Reading an antibody interface on a pentapeptide repeat protein

The surface this binder covers is a stretch of loops and short strands, where a hydrophobic patch lies among polar and charged side chains. It belongs to a pentapeptide repeat-containing protein from Bradymonadaceae, and the binder is an antibody Fv.

Target: MDLPVFEGEVYERQDFSNGQSIGGEPYFRGEFYTCTFRDCDFNAADLSGVSFSDCTFEGCNLSVAKLDGTRLQDVYFKNCKLVGVDFSICGDFAFSVKFEQSNLHLASFWSKVMKRTQFIDCELIETNFTESDLSRSTFKDCDLSQAIFASTNLERADFRSARNFAIDPASNRVKKAKFSSTELAGLLYQFDLEIE

Starting design: VH: QVQLVQSGAEVKKPGASVKVSCKASGYILEKSIVGWFRQAPGQGLEWIGDILDLIGYRNYNEIFKGKATMTADTSTNTAYMELSSLRSEDTAVYYCSRDNGAIGYQYWGQGTLVTVSS VL: DIQMTQRPDSLSASVGDRVTMSCKSSQSLTSSSDLPPQLTWYQQKPGQPPKLLIYWASNRASGVPDRFSGSGSGTDFTFTISSLQPEDIATYYCQNSYRYPYTFGQGTKVEIK

Computed backbone of the complex, before any changes:
């Protein structure tokens, strides 16, 4: 199915939560290249099948947006709300995202291949990383409270400034992953230790 | 147009509970974050918590955990906040608000005065 | 928790005066200097709910008159009314919207002489 193409556009202060569209389309749809969405509302928006390449979302609310078959290639989310977003159902081809100062509470990356992904100052509370490939990914200044790491590839991932994580080394691939020497308790949570 | 209409004032005795309602119009309440706040007489605002009912999201200020319970009813487009074990210090105006994305709490209910007196 | 401290607690000014008040946070409200601080300013008139005026420290919400402005970085923030109007009698609050729990300053009450 051919989608309309939008390139190099900047969309500011638009409300897409009520089914608004772009370019005379009957609903929000298109292939977006090198576009910026600033201060836009995508709350609960149906973005199924939409394609974003080299796009930036800045100050946007995408909480509970539907991403069924959505393609995200080199997409940067800055200062965004992404509460409850299911990324696991995005298209797998060339999936590449970066998050900075964003709220990903209850978001899911279940079974997603996302090597070398950067999370910077993000709230990753109850975020699901089960069966994902996060090898060489970075969790800089992130809150990982109750984040789920099960059968997750974390080889060479960087947790040195991450906090509140609980990662069982026996059930995850953690070879050469980086941790602060003062924050190792999160690797031992399964033993219910008293640490002073 | 987004509107939030709250239930009327309540007078309660210590130890009782109260349930404040917040009926939304102009949007589908369960799809947006609703924040709850209180303001004691002559005092500033306190954030109680956020609810995004569609996905079961509840995030309480730690000082209200076990005290406040946030729920919603999708059939009536109404959010609720219940306070238990009321004390005189819980006397306040209680507000609901819709979180408008990264902008913040833009739409507010008119407030519900809860008076706890022995 | 991030503490928010406002100064002054109250002020009086004449119609047309420039009014300035401050808000200080106990820690930075952003991860880097390249991102806007997550600080919100509200106006609350007697008997009314708060009204959001400024978000991200300096951005006016839609429909807010341009006499209202905000500035600041790090932990020090300023709210300004460039020319005070009679309808601006209210208490003004700053809010940490950076990290849970969200916290408010104690307010600055503005009155007309």
């Amino acid at each position: 199915m051919d989608l309309p193409v939008f390139e190099g556009e900047v969309y500011e202060r638009q409300d897409f939560s009520n089914g608004q569209s772009i370019g005379g389309e009957p609903y929000f749809r298109g292939e977006f290249y090198t576009c910026t969405f600033r201060d836009c509302d995508f709350n609960a928006a149906d973005l199924s099948g939409v394609s974003f390449s080299d796009c930036t979302f800045e100050g946007c609310n995408l909480s509970v947006a539907k991403l069924d078959g959505t393609r995200l290639q080199d997409v940067y989310f800055k200062n965004c709300k992404l509460v409850g977003v299911d990324f696991s159902i995005c298209g797998d081809f060339a999936f590449s995202v970066k998050f900075e100062q964003s709220n990903l509470h209850l978001a899911s990356f279940w079974s997603k291949v996302m090597k070398r992904t950067q999370f910077i100052d993000c709230e990753l509370i109850e975020t699901n990383f089960t069966e994902s490939d996060l090898s060489r990914s970075t969790f800089k200044d992130c809150d990982l409270s109750q984040a789920i790491f099960a059968s997750t590839n974390l080889e060479r991932a960087d947790f040195r400034s991450a906090r509140n994580f609980a990662i069982d080394p026996a059930s995850n691939r953690v070879k050469k992953a980086k941790f602060s020497s003062t924050e190792l308790a999160g690797l031992l949570y399964q033993f219910d230790l008293e640490i002073e | 147009q987004v509107q939030l209409v709250q239930s009327g004032a309540e007078v309660k005795k210590p130890g009782a509970s109260v349930k404040v309602s917040c009926k939304a119009s102009g949007y589908i309440l369960e799809k947006s974050i609703v924040g709850w706040f209180r303001q004691a007489p002559g005092q500033g605002l306190e954030w109680i918590g956020d609810i995004l009912d569609l996905i079961g999201y509840r995030n309480y200020n730690e000082i209200f955990k076990g005290k406040a319970t946030m729920t919603a009813d999708t059939s009536t487009n109404t959010a609720y906040m219940e306070l238990s074990s009321l004390r005189s210090e819980d006397t306040a105006v209680y507000y609901c608000s819709r979180d408008n994305g990264a902008i913040g709490y833009q739409y507010w209910g008119q407030g519900t005065l809860v008076t706890v007196s022995s | 928790d991030i503490q928010m401290t406002q100064r002054p607690d109250s002020l009086s000014a004449s119609v047309g005066d420039r009014v300035t008040m401050s808000c200080k946070s106990s820690q930075s409200l952003t991860s880097s200097s390249d991102l806007p601080p997550q600080l919100t300013w509200y106006q609350q008139k007697p008997g009314q709910p708060p009204k959001l005026l400024i978000y991200w420290a300096s951005n006016r919400a839609s429909g807010v008159p341009d006499r209202f402005s905000g500035s600041g970085s790090g932990t020090d923030f300023t709210f300004t009314i460039s020319s005070l109007q009679p309808e601006d009698i209210a208490t003004y609050y700053c809010q940490n919207s950076y990290r849970y729990p969200y916290t408010f300053g104690q307010g600055t009450k503005v009155e007309i002489k």

Binder residues carry H: for the heavy chain or L: for the light chain, and target residues have no prefix. Numbering runs sequentially along each chain. All structures and binding effects here are computed predictions, not experimental findings. Each step modifies the best design so far and is compared with it.

Step 1. What consequence do H:Y57F and H:N100F have for binding? Result: Predicted binding becomes stronger. In CDR-H2, H:F57 packs against V83, H105 and L106 just as tyrosine does. In CDR-H3, H:F100 grazes D15 as well as D41, while L:Y100 loses its packing on E123. These contacts do not explain the gain. Both substitutions carry forward.

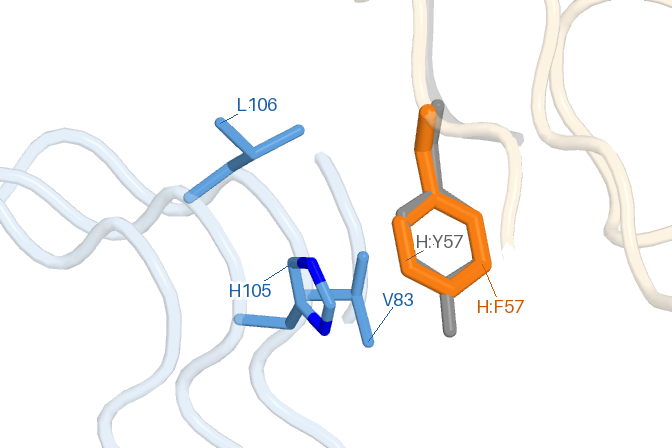
H:Y57F beside V83, H105 and L106, with the old side chain gray, the new one orange and target residues blue. Dashes in these pictures mark polar contacts in a single prediction; a bond that most other predictions lack is treated as absent in the text.

Step 2. How does the variant with H:L54Q and L:L35K fare? Result: It is predicted to fare far worse, with no reliable bound structure. Beforehand, H:L54 in CDR-H2 rests on V64, and L:L35 in CDR-L1 lies against K78, E100 and Q101. Trading either leucine for a polar side chain may sacrifice useful packing.

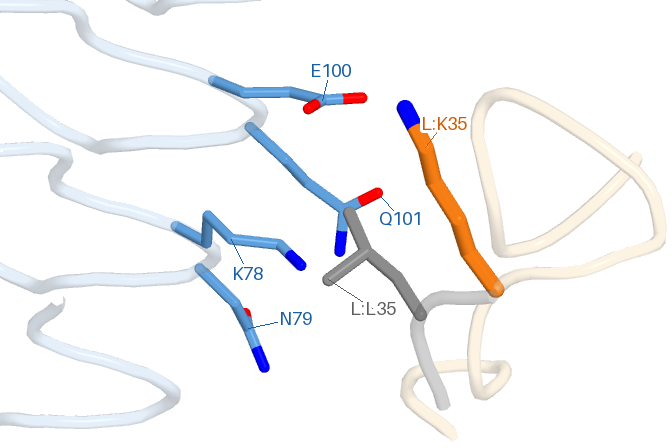
L:L35K laid onto the earlier design's pose, near K78, N79, E100 and Q101.

Step 3. Is the variant with H:S32H, H:F57W and L:T30E predicted to be the better binder? Result: No, it is comparable and is not kept. H:W57 retains the ring's packing and adds a hydrogen bond to H105. However, H:H32 in CDR-H1 trades a hydrogen bond to N43 for packing, and L:E30 in CDR-L1 gives up the bond to Q101. Gains and losses may cancel.

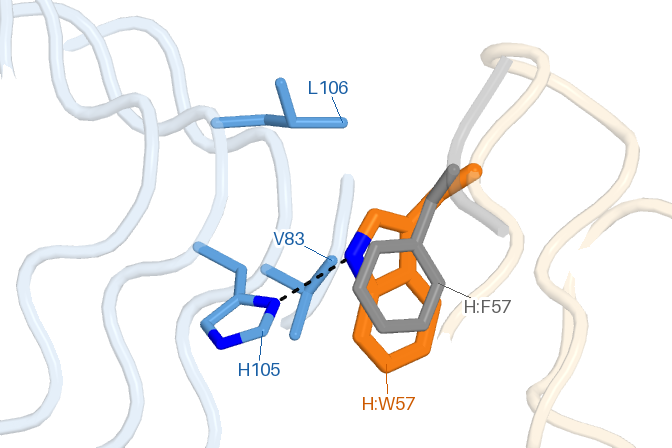
H:F57W beside V83, H105 and L106.

Step 4. Good or bad for binding: H:F57M, H:G101R and L:N59F? Result: Very bad, as modelled, and no convincing complex forms. Methionine removes the ring from V83, H105 and L106. Arginine puts bulk and positive charge where a CDR-H3 glycine sits close to K81, and L:N59 in CDR-L2 only brushes R13 to begin with. Crowding or repulsion is plausible, but no single cause is isolated.

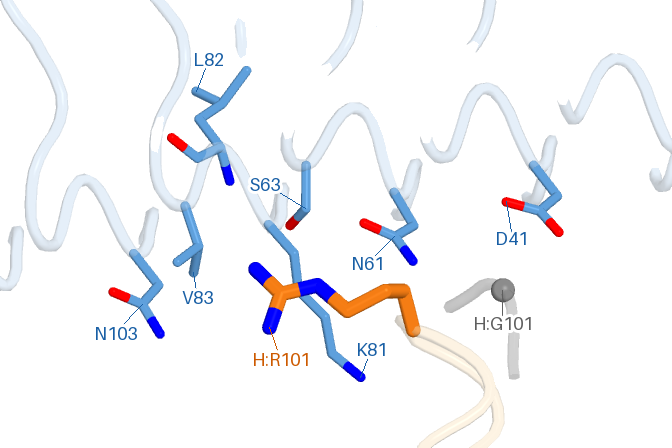
H:G101R laid onto the earlier design's pose, near D41, N61, K81 and V83.

Step 5. What happens to binding with H:K31Y and L:L35E? Result: It is predicted to drop sharply, leaving the binder's placement uncertain. Beforehand, H:K31 in CDR-H1 touches A44 and bonds to N43 through the backbone. Glutamate at L:35 would put a charge beside both K78 and E100, where a neutral leucine may fit more easily.

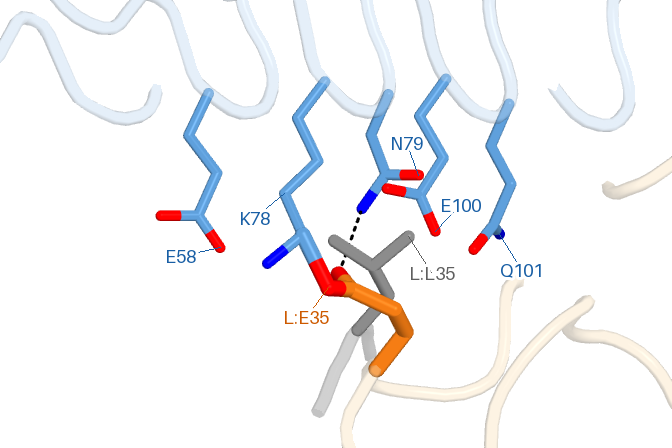
L:L35E with E58, K78, E100 and Q101.

Step 6. Is the variant with H:K31Y, H:I55M and H:A102H a poorer binder? Result: Yes, it is predicted to be poorer. In CDR-H2, H:M55 touches V64 and G84 in place of V64, V83 and L106, and H:F57 loses V83. H:H102 in CDR-H3 gains packing and a hydrogen bond to the backbone of D39. H:Y31 keeps the lysine's contacts, which casts more suspicion on L:L35E in step 5.

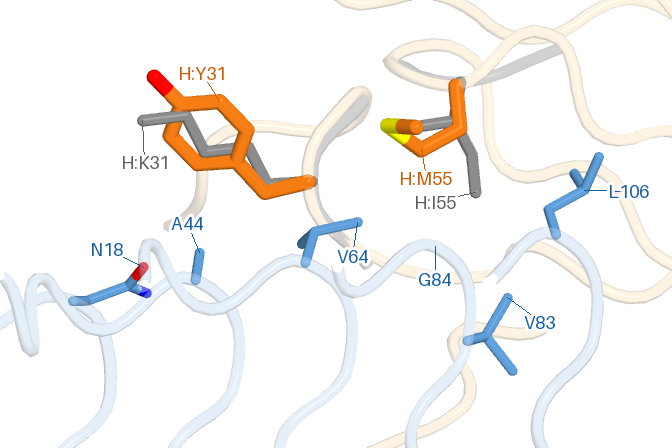
H:I55M and H:K31Y with A44, V64, V83, G84 and L106.

Step 7. What consequence do H:I55R, H:F100W and L:S31H have for binding? Result: Predicted binding becomes much weaker, with no dependable complex. Arginine brings charge to the hydrophobic patch, and tryptophan enlarges a ring that hardly meets the target. Histidine replaces a small CDR-L1 serine that hydrogen-bonds to E100 and Q101 and touches D121. Any of the three could contribute.

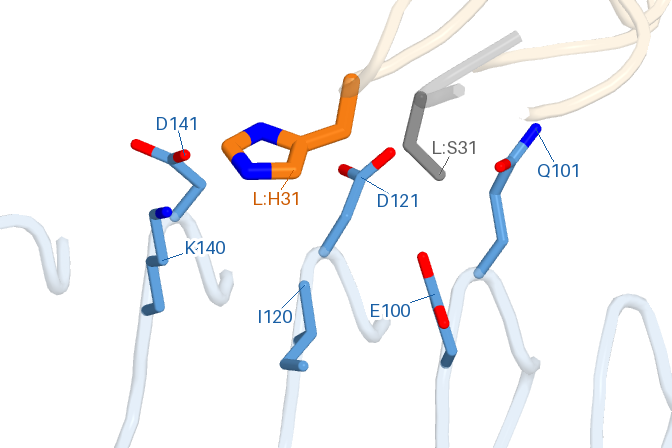
L:S31H with E100, Q101 and D121.

Step 8. How does the H:D99R variant fare? Result: Far worse in the prediction, which finds no credible bound arrangement. H:D99 in CDR-H3 forms a salt bridge with K81. Arginine replaces the acid with a longer, positive side chain, probably turning attraction into repulsion. Here one substitution alone accounts for the loss.

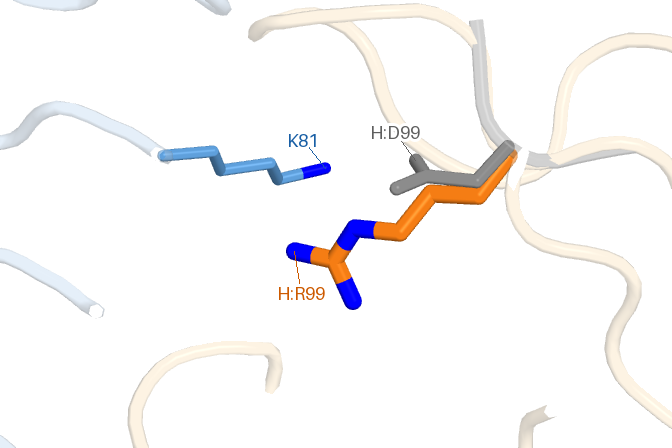
H:D99R laid onto the earlier design's pose, beside K81.

Step 9. Is the variant with H:G101D, L:S32A and L:Y55G predicted to be the better binder? Result: No, it is predicted to be worse. H:D101 only skims N61 and K81, forming no salt bridge, and L:A32 in CDR-L1 loses a faint contact with E100. Glycine at framework position L:55 erases hydrogen bonds to R13 and D39, while L:S31 loses its bonds to E100 and Q101. The lost polar contacts may be responsible.

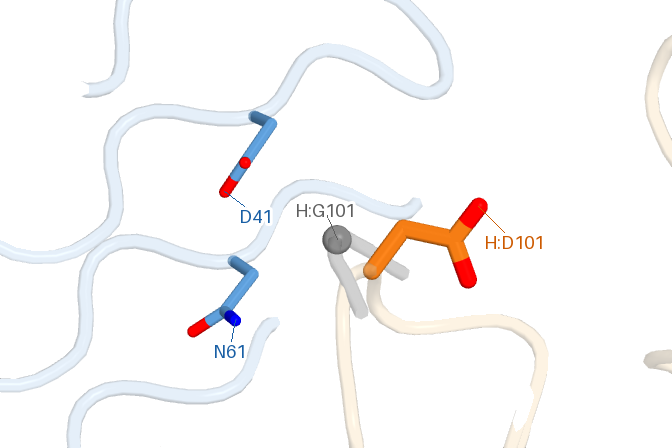
H:G101D beside D41 and N61.

Step 10. Good or bad for binding: H:I28T, L:T30G and L:Y100F? Result: Good, according to the prediction, and all three carry forward. In CDR-L3, L:F100 packs against E123 and I125, whereas tyrosine only grazes N103 and E123. L:G30 gives up a hydrogen bond to Q101, and L:S31 shifts its side-chain bonding to D121. H:28 in CDR-H1 has no lasting contact either way. Closer ring packing may help, though its share is unknown.

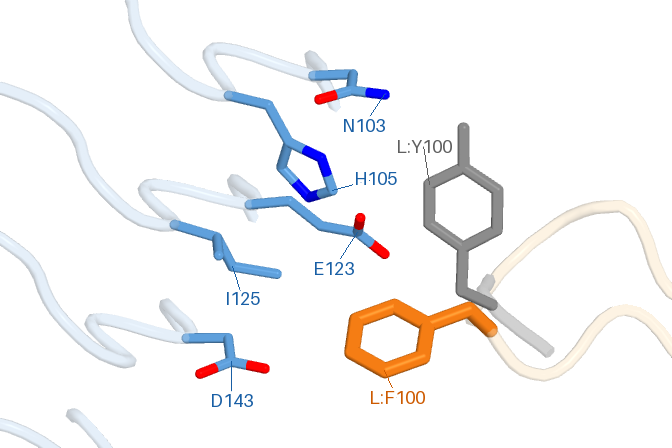
L:Y100F with N103, H105, E123 and I125.

Step 11. What happens to binding in the L:Y55I variant? Result: It is predicted to go down. Tyrosine hydrogen-bonds to R13 and D39, while isoleucine has no hydroxyl and makes no lasting contact. Together with step 9, this suggests that these charged residues favor a long side chain with a polar tip.

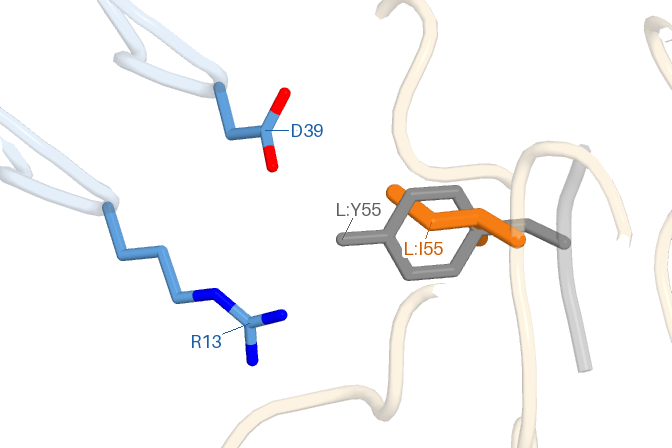
L:Y55I beside R13 and D39.

Step 12. Is the H:F57Y variant a poorer binder? Result: No, it is predicted to be equivalent, and phenylalanine stays. Both rings pack against V83, H105 and L106, so the hydroxyl seems unimportant. This reversal hints that H:N100F supplies the gain in step 1, although the surrounding design now differs.

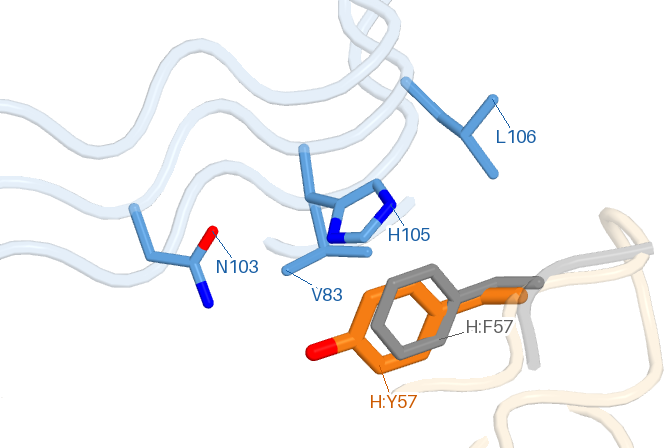
H:F57Y with V83, H105 and L106.

Step 13. What consequence does L:S32L have for binding? Result: Essentially none is predicted, so serine stays. Serine brushes E100 and Q101, and leucine brushes only E100. The position appears too peripheral for extra hydrophobic surface to help.

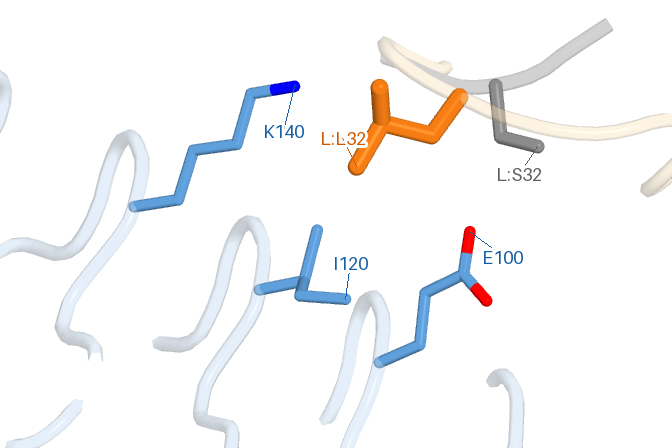
L:S32L near E100, I120 and K140.

Step 14. How does the variant with H:I55A and H:G101L fare? Result: It is predicted to fare far worse. Alanine scarcely reaches V64, V83 or L106, where isoleucine packs. H:L101 meets D41 but loses the glycine's backbone hydrogen bond to K81, and the bond from L:Q38 to N79 also disappears. Too little bulk at one site, too much at the other, or both could explain it.

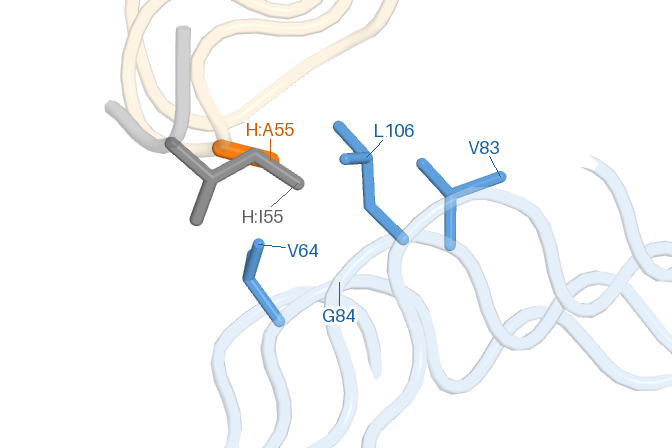
H:I55A with V64, V83, G84 and L106.

Step 15. Is the variant with H:A102Y and L:L35S predicted to be the better binder? Result: No, it is predicted to be worse. H:Y102 covers D39, C40 and G59, where alanine touches G59 and C60. L:S35 bonds to Q101 but abandons the leucine's packing on K78, E100 and Q101, and L:S31 loses its backbone bond to Q101. The new contacts apparently do not make up for the old.

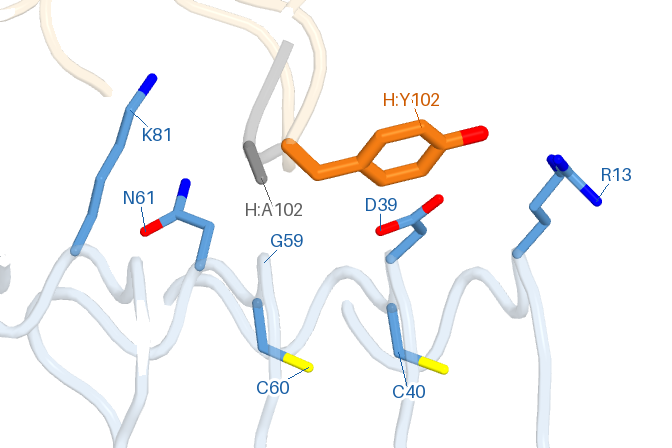
H:A102Y with D39, C40, G59 and C60.

Step 16. Good or bad for binding: H:I55V? Result: Good, as modelled, and it carries forward. Valine keeps V64 and picks up G84, while letting go of V83 and L106. Elsewhere, L:D34 gains a salt bridge with K78 and L:L35 reaches E58. Methionine makes the same local contacts in step 6, so those alone do not explain the gain. A compact branched side chain may let the whole binder settle better.

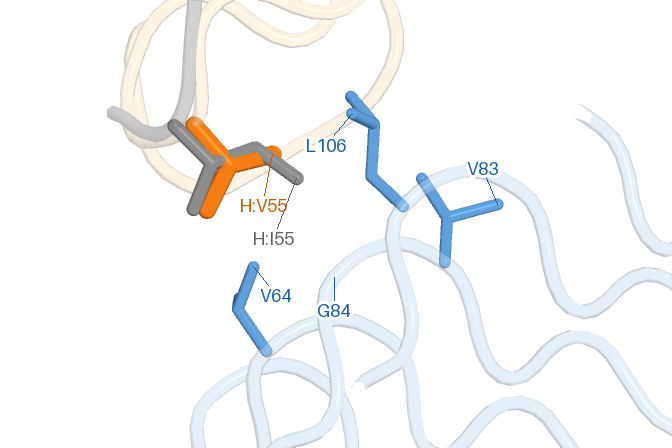
H:I55V with V64, V83, G84 and L106.

Step 17. What happens to binding with H:K31W and L:P36K? Result: It is predicted to fall steeply. H:W31 keeps the contacts with N43 and A44 and adds N18, while L:36 in CDR-L1 goes from grazing E58 to grazing N79. The L:D34 salt bridge, the packing of L:Y55 on D39 and the backbone bond from L:R60 to R13 all vanish. Removing proline may reshape the loop, though tryptophan could also shift the binder.

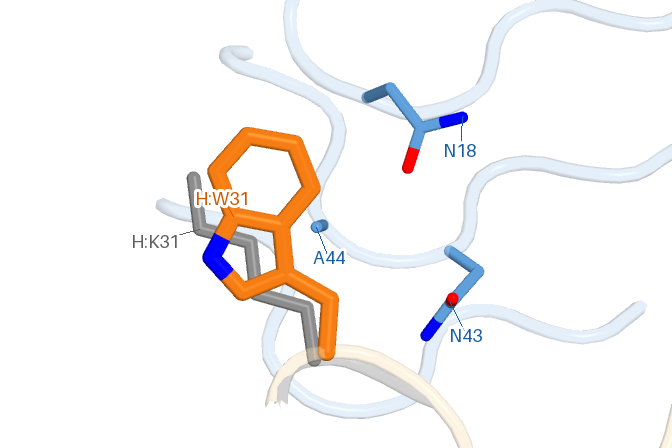
H:K31W with N18, N43 and A44.

The best design overall comes from step 16 and is predicted to bind far better than the start, with a confidently modelled interface. It carries H:I28T, H:I55V, H:Y57F, H:N100F, L:T30G and L:Y100F.

Final design: VH: QVQLVQSGAEVKKPGASVKVSCKASGYTLEKSIVGWFRQAPGQGLEWIGDILDLVGFRNYNEIFKGKATMTADTSTNTAYMELSSLRSEDTAVYYCSRDFGAIGYQYWGQGTLVTVSS VL: DIQMTQRPDSLSASVGDRVTMSCKSSQSLGSSSDLPPQLTWYQQKPGQPPKLLIYWASNRASGVPDRFSGSGSGTDFTFTISSLQPEDIATYYCQNSYRFPYTFGQGTKVEIK

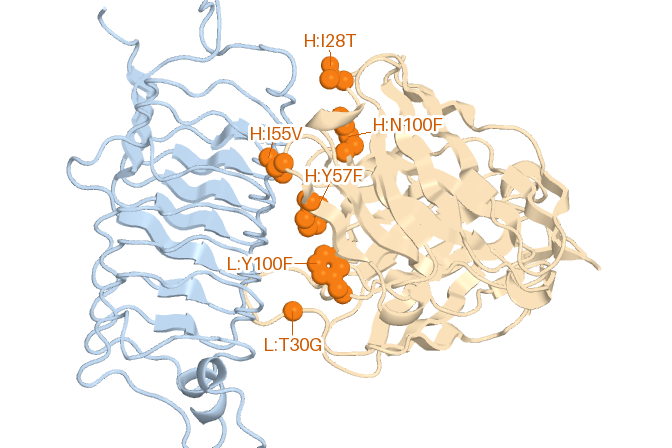
The final complex, with the target pale blue, the binder pale orange and side chains that differ from the start as orange spheres.

What does this target want from a binder? On the hydrophobic patch, the predictions favor leucines at H:52 and H:54, a compact valine at H:55 against V64 and G84, and an aromatic ring at H:57 against V83, H105 and L106. Around the patch, they favor an acid at H:99 for K81 and a tyrosine at L:55 for R13 and D39, both supported by single substitutions.

The favored design also keeps leucine at L:35 across K78, E100 and Q101, a small hydrogen-bonding serine at L:31, glycine at H:101 and alanine at H:102. It has phenylalanine at both H:100 and L:100. These preferences are less certain because they come from combined substitutions. Unchanged L:D34 pairs with K78, while L:Y98 and L:R99 hold D121.

Above all, the predictions argue against a positive charge facing K81 and against losing the tyrosine at L:55. More tentatively, they disfavor polar replacements for the packing leucines, charge or too little bulk at H:55, larger residues at H:101 and H:102, and replacing the proline at L:36.